The target is the WbuC cupin domain-containing protein, a cupin fold metalloprotein from Bacteroidales.

Target sequence: MMKLITEELLDSVTRQAKESPRLRMNYNFHTTMDAPIHRLLNALEPGTYLPPHRHTDKEETYLVLRGSLLVFFYDEEGNAIEKAHLNPVEGKYGLEIPPYTWHSIIALESGTAIFEIKKGPYQPLSPQDLASWAPVASDKEGVEAFMKRMLEL

Starting nanobody, numbered sequentially along the chain: QVQLVESGGGSVQAGGSLRLSCAASGNLKSFAVMGWFRQGPGKEREGVASIYVDGGKTYYTDSVKGRFTISQDNAKNTIYLQMNSLKPEDTAMYFCAGVDGSFTTGLDADDYDYWGRGTQVTVSS

Predicted structure:
Amino acid sequence: MMKLITEELLDSVTRQAKESPRLRMNYNFHTTMDAPIHRLLNALEPGTYLPPHRHTDKEETYLVLRGSLLVFFYDEEGNAIEKAHLNPVEGKYGLEIPPYTWHSIIALESGTAIFEIKKGPYQPLSPQDLASWAPVASDKEGVEAFMKRMLEL
Amino acid sequence: QVQLVESGGGSVQAGGSLRLSCAASGNLKSFAVMGWFRQGPGKEREGVASIYVDGGKTYYTDSVKGRFTISQDNAKNTIYLQMNSLKPEDTAMYFCAGVDGSFTTGLDADDYDYWGRGTQVTVSS
């Protein structure tokens, strides 16, 4: 049976994201985290904070299905060195994130949804693969300041 | 949607033991990380212990190291928290949580998407 990716599916995942404390939610096509290929929908709302991080052993591909997404690449000191504004209405559909690349994403519109593809199995991030120059998610004031600064760039 | 249901809470004298269980309605392997959190009176929710479902690597907050053990039983889709040498300061509502990815050791509540409703643990002096 084919599984369609439709507005109705995206709306369902977006509804779950809005109810989540993190303001985001996955819909995974892989049934377990040890699958060799991960394919998932990721619904993100404005205000979600995903700490800047890197993956040492894999690329990630994002395709923005709806809404608007900022993606930043950083150097080792936390300076933004590349920025992409992805919006499928404007013909900017997605990007590839190389291994060992510090990155973060920011949803600009309610209902933003992306399709992600990455190598599995899931491997936990080591502490060295979370950006030390960025606030931890529990630091609410630090997160607010960081997000405001990035949105102004 | 996967649901998480805690059990095993109750009242115990200081120095005693309790074992908490968290049953998942689906396959534990759908999670990357699961953990136990607690919230004491007037406090924010804090991480207690976490386990990476694949490989079984575990992490503990300093105040429980050597006293608490997190474990999993994949056949029963359940994680456990064995709590020994309990102290009055361990009194809290204990929550089970899960996520299909994590950025750190899994002790940050803001990394989790799925939460149980909690089970109360009360340790009397």

All structures and changes in binding described here come from computation rather than measurement.

Round 1 makes two edits to the binder, K29N and F103H. K29 in CDR1 touches target T32 and shares a backbone hydrogen bond with M33, while F103 in CDR3 rests against target L50, P51, H53, L125 and L130. The variant ranks far lower than the starting design, which remains the baseline. No reliable pose emerges. Histidine may be too polar for that largely hydrophobic patch, but either edit could be responsible.

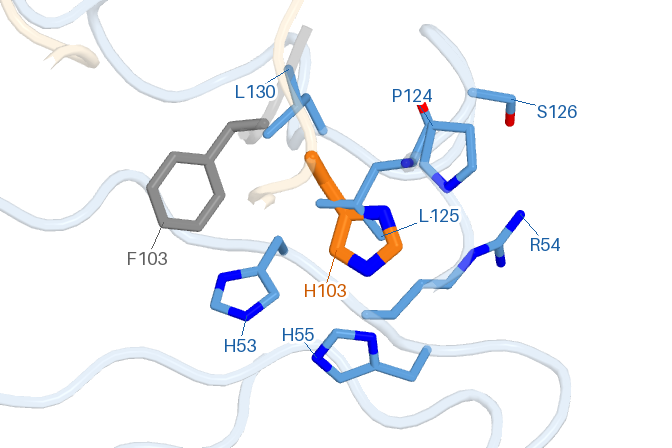
F103H is overlaid on the earlier pose near target H53, L125 and L130, with the old side chain gray, the new one orange and target residues blue. Each close-up shows one of several predicted models, with close polar atoms joined by dashes; some don't hold up in repeat predictions, and the text doesn't count them.

Round 2 tries F103W, enlarging the ring that lies on the same patch. Predicted binding is essentially unchanged, and the baseline stands. Tryptophan touches the same target residues, suggesting room for either aromatic group.

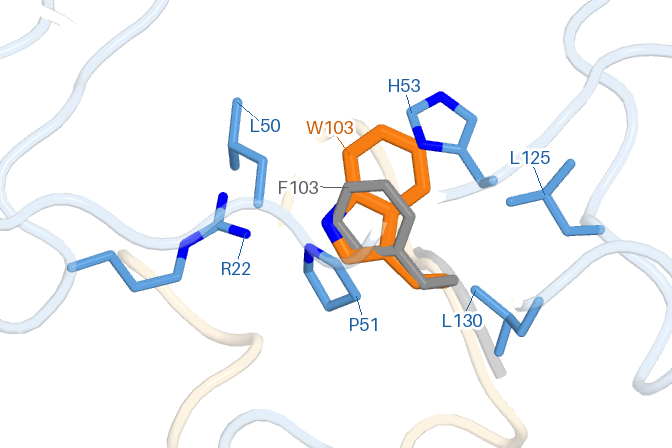
F103W is shown with target L50, P51, H53, L125 and L130.

Round 3 pairs F103W with S102D, replacing a CDR3 serine that makes a backbone hydrogen bond to target Y122. The pair is computed to be favorable and enters the baseline. D102 forms a salt bridge with target K118, W103 moves to target P124, and binder D100 gains backbone hydrogen bonds to target N26 and N28. Since F103W alone is neutral, the aspartate probably drives the gain, perhaps in concert with the tryptophan.

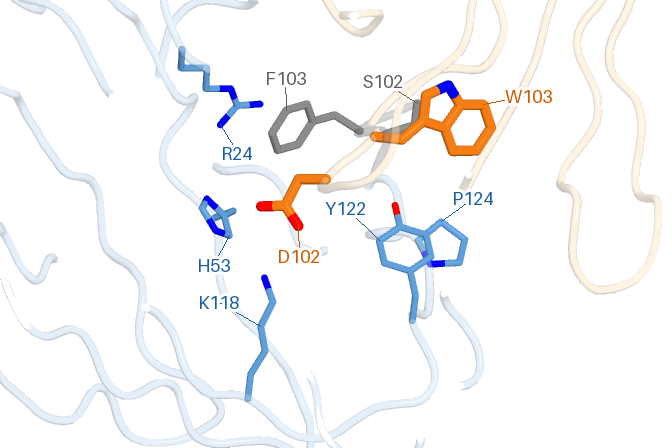
S102D and F103W appear near target K118, Y122 and P124, with the old binder overlaid on the new pose.

Round 4 introduces D102L and D111Y in CDR3. D102 pairs with target K118, whereas D111 only grazes target R22. This variant is expected to be a much weaker binder and is discarded. It cannot be placed reliably on the target, so the loss of the salt bridge is only a plausible cause.

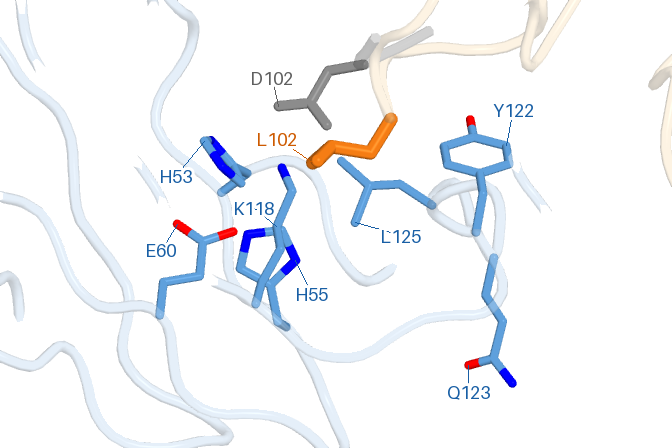
D102L is shown among target H53, E60, K118 and Y122.

In round 5, Y52V shrinks a CDR2 side chain that lies against target P124. The design ranks about level with the baseline, and the edit is not kept. Valine makes no lasting target contact here, which suggests that the tyrosine contributes little.

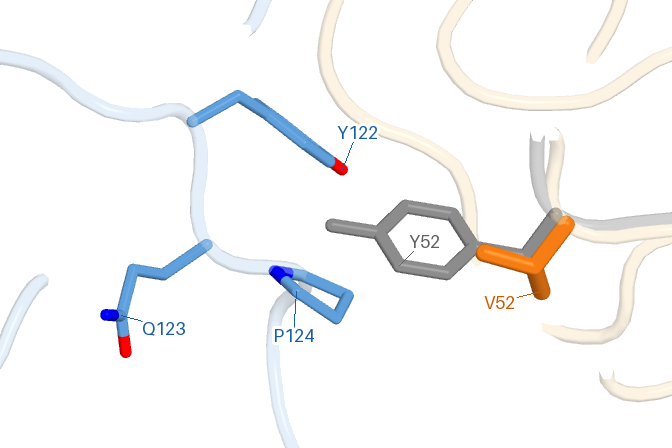
Y52V is shown beside target Y122, Q123 and P124.

Round 6 combines G101K and Y114L in CDR3. G101 makes a backbone hydrogen bond to target Y122, and Y114 touches target M25. The edits are predicted to weaken binding and are dropped. K101 pairs with target E116 but sits near the like charge of K118. L114 and W103 lose their contacts with target M25 and P124, and D100 loses its backbone bonds. Together these costs may outweigh the new salt bridge.

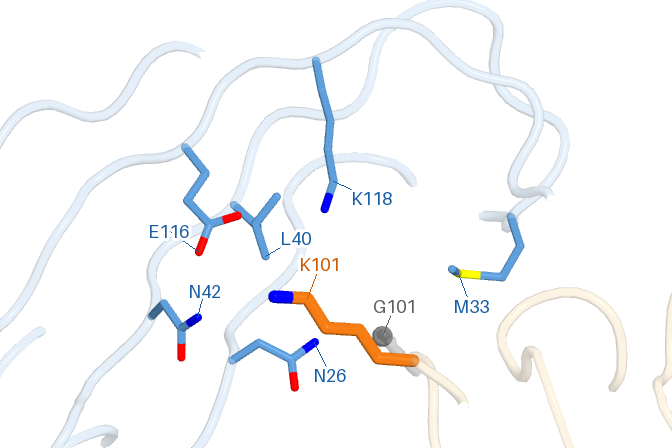
G101K is shown with target N26, E116 and K118.

Round 7 tests G101M and D102E, at the residues bonded to target Y122 and K118, respectively. The ranking hardly moves, so neither is retained. M101 lies against target N26 and L40, while E102 keeps the salt bridge and touches Y122 but approaches the negative target E60. Binder D100, W103 and Y114 lose contacts, so gains and losses may cancel.

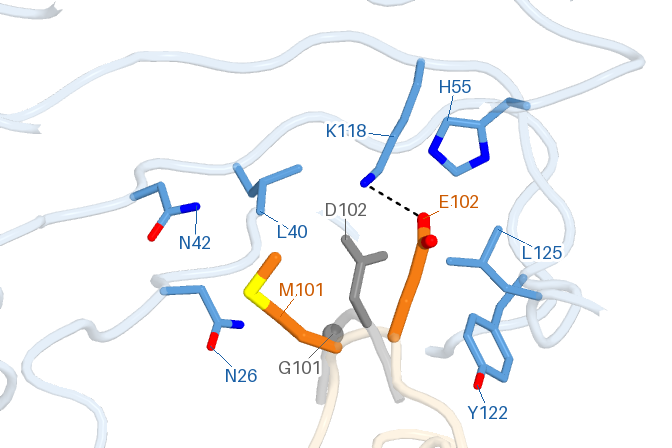
G101M and D102E appear with target N26, L40, K118 and Y122.

Round 8 makes the single edit V99F, at a CDR3 position with no persistent target contact. The result is far superior by the score and becomes the baseline. F99 lies against target Y122, and the pose shifts. Binder K29 and D102 form salt bridges with target D34 and R24, respectively, W103 trades target P124 for P51, and T104 and Y114 lose contacts. The aromatic ring probably spans a gap that valine cannot, helping to reseat the binder.

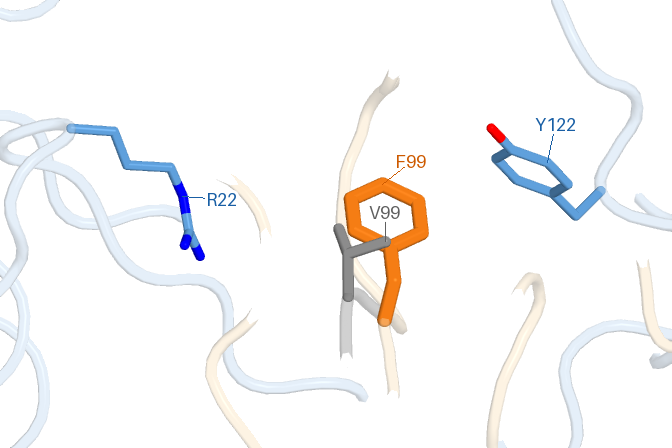
V99F is shown with target R22 and Y122.

Round 9 applies D110E and D111Y in CDR3, where D110 touches target P21 and D111 has a backbone hydrogen bond to target R22. The variant ranks lower and is set aside. E110 pairs with target K140, and Y111 keeps the backbone bond while leaning on R22. However, F99 leaves target Y122, and D102 exchanges target R24 for K118, close to the acidic E60 and E116. The local gains may come at the expense of the rest of the loop.

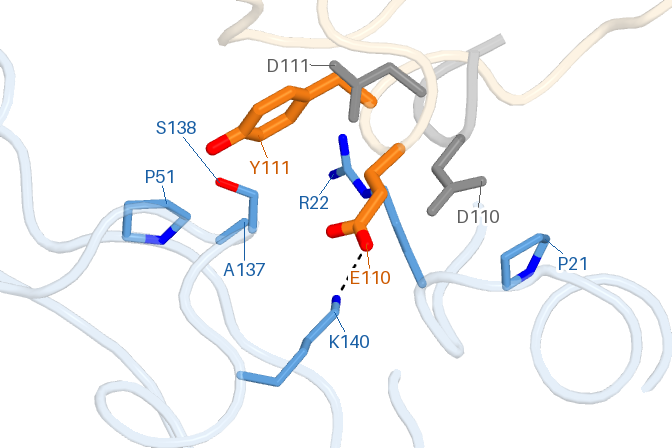
D110E and D111Y appear near target P21, R22 and K140.

In round 10, D102N neutralizes the residue that pairs with target R24 and touches L50. The edit is computed to be strongly unfavorable, so aspartate stays. N102 hydrogen bonds to target E116 and K118, and binder D110 gains a salt bridge with target K140. Because asparagine and aspartate are nearly the same size, the negative charge is probably what matters.

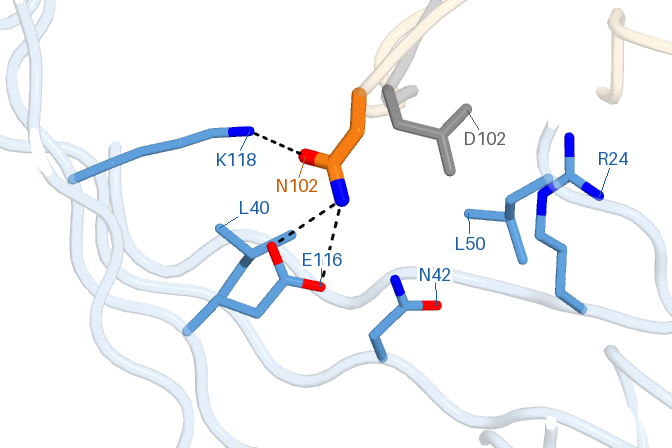
D102N is shown among target R24, L50, E116 and K118.

Round 11 joins K29V with Y52I. K29 engages target T32, M33 and D34, and Y52 rests on target P124. The design is far inferior by the score and is rejected. It yields no dependable pose. The earlier tolerance of valine at position 52 points toward the loss of lysine as the cause, although neither edit is tested alone.

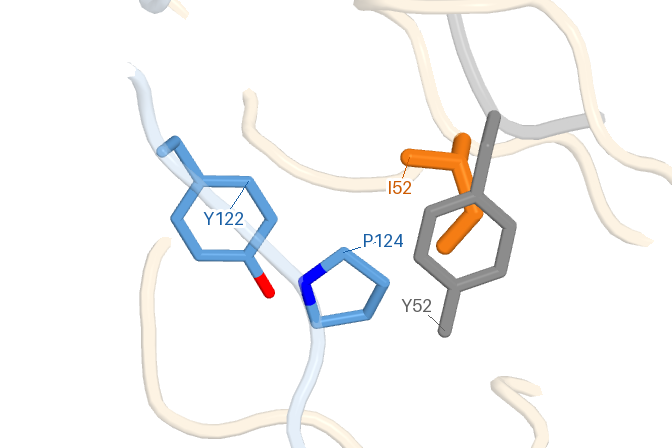
Y52I is shown beside target Y122 and P124.

Round 12 brings in D100I and D110Y. D100 in CDR3 has backbone hydrogen bonds to target N26 and N28 plus a side-chain bond to N26, and D110 touches target P21. Binding is predicted to weaken greatly, and the baseline holds. I100 keeps the backbone bonds, Y110 meets target R22 and A137, and binder Y52 gains contact with target Y122 as F99 loses it. Isoleucine's inability to make the side-chain bond may explain part of the drop.

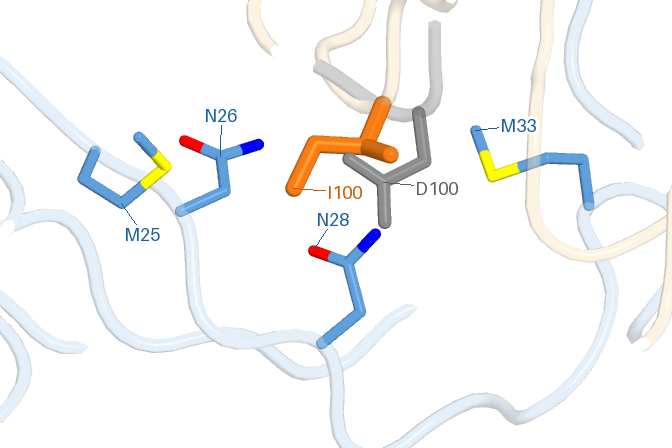
D100I is shown with target M25, N26, N28 and M33.

Round 13 combines S30R in CDR1 with D113L in CDR3. S30 skims target T31 through M33, while D113 forms a salt bridge with target R22 and touches M25. The variant is expected to be a weaker binder and is not kept. R30 remains marginal, L113 keeps only the M25 contact, and binder D111 trades its backbone bond to R22 for a salt bridge. Either a nonpolar group near R22 or the added arginine could be the cost.

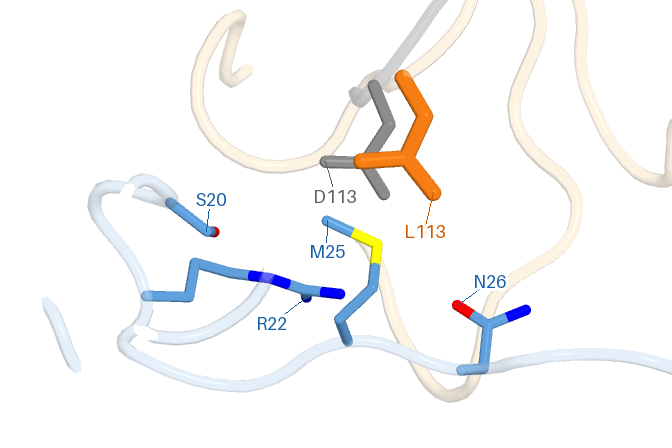
D113L is shown near target S20, R22 and M25.

Round 14 changes the same partner of target R22 and M25 with D113N alone. The computed effect is about neutral, leaving the baseline as it is. N113 still touches M25, and binder D102 picks up a salt bridge to R22. The charge at position 113 thus seems dispensable, at least when a similar polar residue stands in.

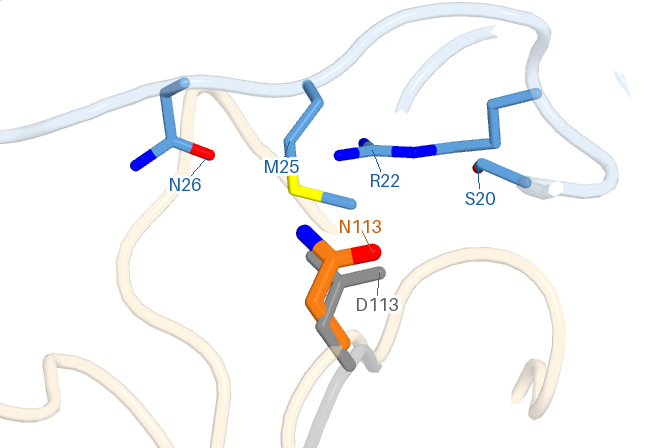
D113N is shown near target S20, R22 and M25.

Round 15 makes Y52V and Y59D in CDR2. Y52 lies on target P124, and Y59 has no consistent target contact. The pair is predicted to strengthen binding and joins the baseline. V52 touches P124, D59 finds no steady partner, and D102 switches from target R24 to K118, near E116. These contacts do not clearly explain the gain. Y52V alone is neutral on an earlier baseline, which hints at a role for Y59D without isolating it.

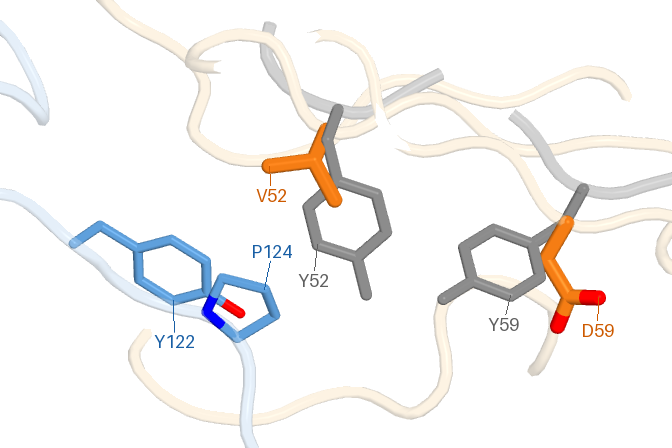
Y52V and Y59D appear with target Y122 and P124.

Round 16 couples D100I with Y112E in CDR3. D100 bonds to target N26 and N28, while Y112 only brushes target R22. The design ranks far lower and is abandoned. There is no trustworthy pose to interpret, but another large drop involving D100I suggests that the aspartate matters.

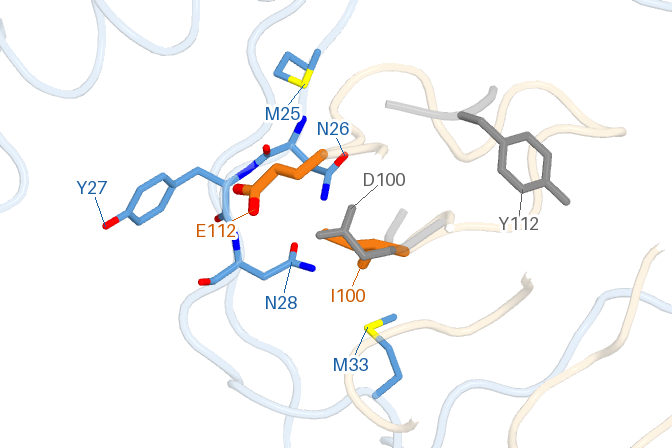
D100I and Y112E are overlaid on the earlier pose near target M25, N26 and N28.

Round 17 tries W103F and T104F in CDR3. W103 covers target L50, P51, H53, L125 and L130, and T104 lightly contacts target Y122. Predicted binding stays about the same, and the edits are not adopted. F103 touches just L50 and H53, and F104 remains peripheral. Position 103 again appears to accept either ring.

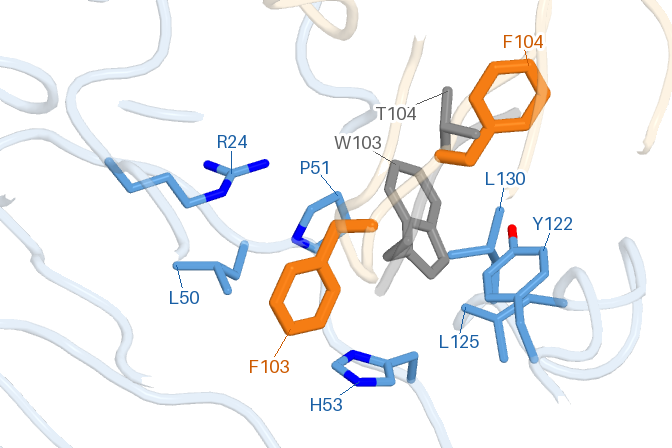
W103F and T104F appear with target L50, H53 and Y122.

The best design overall is the baseline from round 15, which carries Y52V, Y59D, V99F, S102D and F103W. It ranks far higher than the start, and its interface is predicted with confidence.

Final sequence: QVQLVESGGGSVQAGGSLRLSCAASGNLKSFAVMGWFRQGPGKEREGVASIVVDGGKTDYTDSVKGRFTISQDNAKNTIYLQMNSLKPEDTAMYFCAGFDGDWTTGLDADDYDYWGRGTQVTVSS

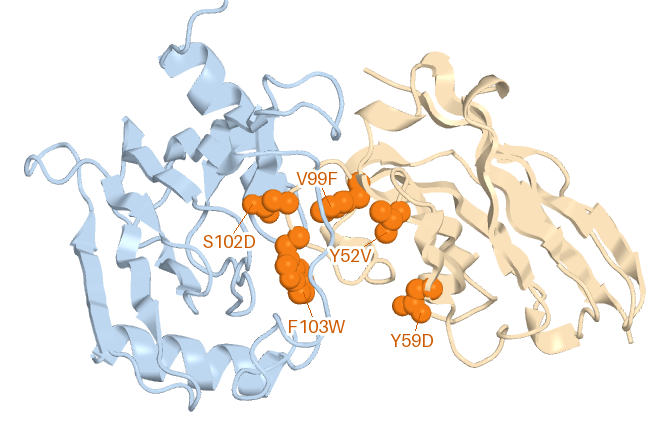
The whole final complex is shown with the target pale blue, the binder pale orange and the side chains that differ from the start as orange spheres.

Against this target, the predictions favor an interface carried mainly by CDR3. The clearest preferences are for phenylalanine at binder position 99, against target Y122, and a negative charge at 102, within reach of target R24 or K118. Phenylalanine or tryptophan suits position 103, on the hydrophobic patch around target L50. Evidence from paired edits is less certain, but it supports aspartate at 100 for bonding to target N26, lysine at 29 beside target D34, and valine at 52 together with aspartate at 59. Position 113 accepts aspartate or asparagine.

The predictions disfavor neutralizing D102, as well as combinations that put isoleucine at 100, lysine at 101, histidine at 103, tyrosine at 111 or leucine at 113. An extra salt bridge is not expected to help when it comes at the cost of the contacts made by binder F99 or D100.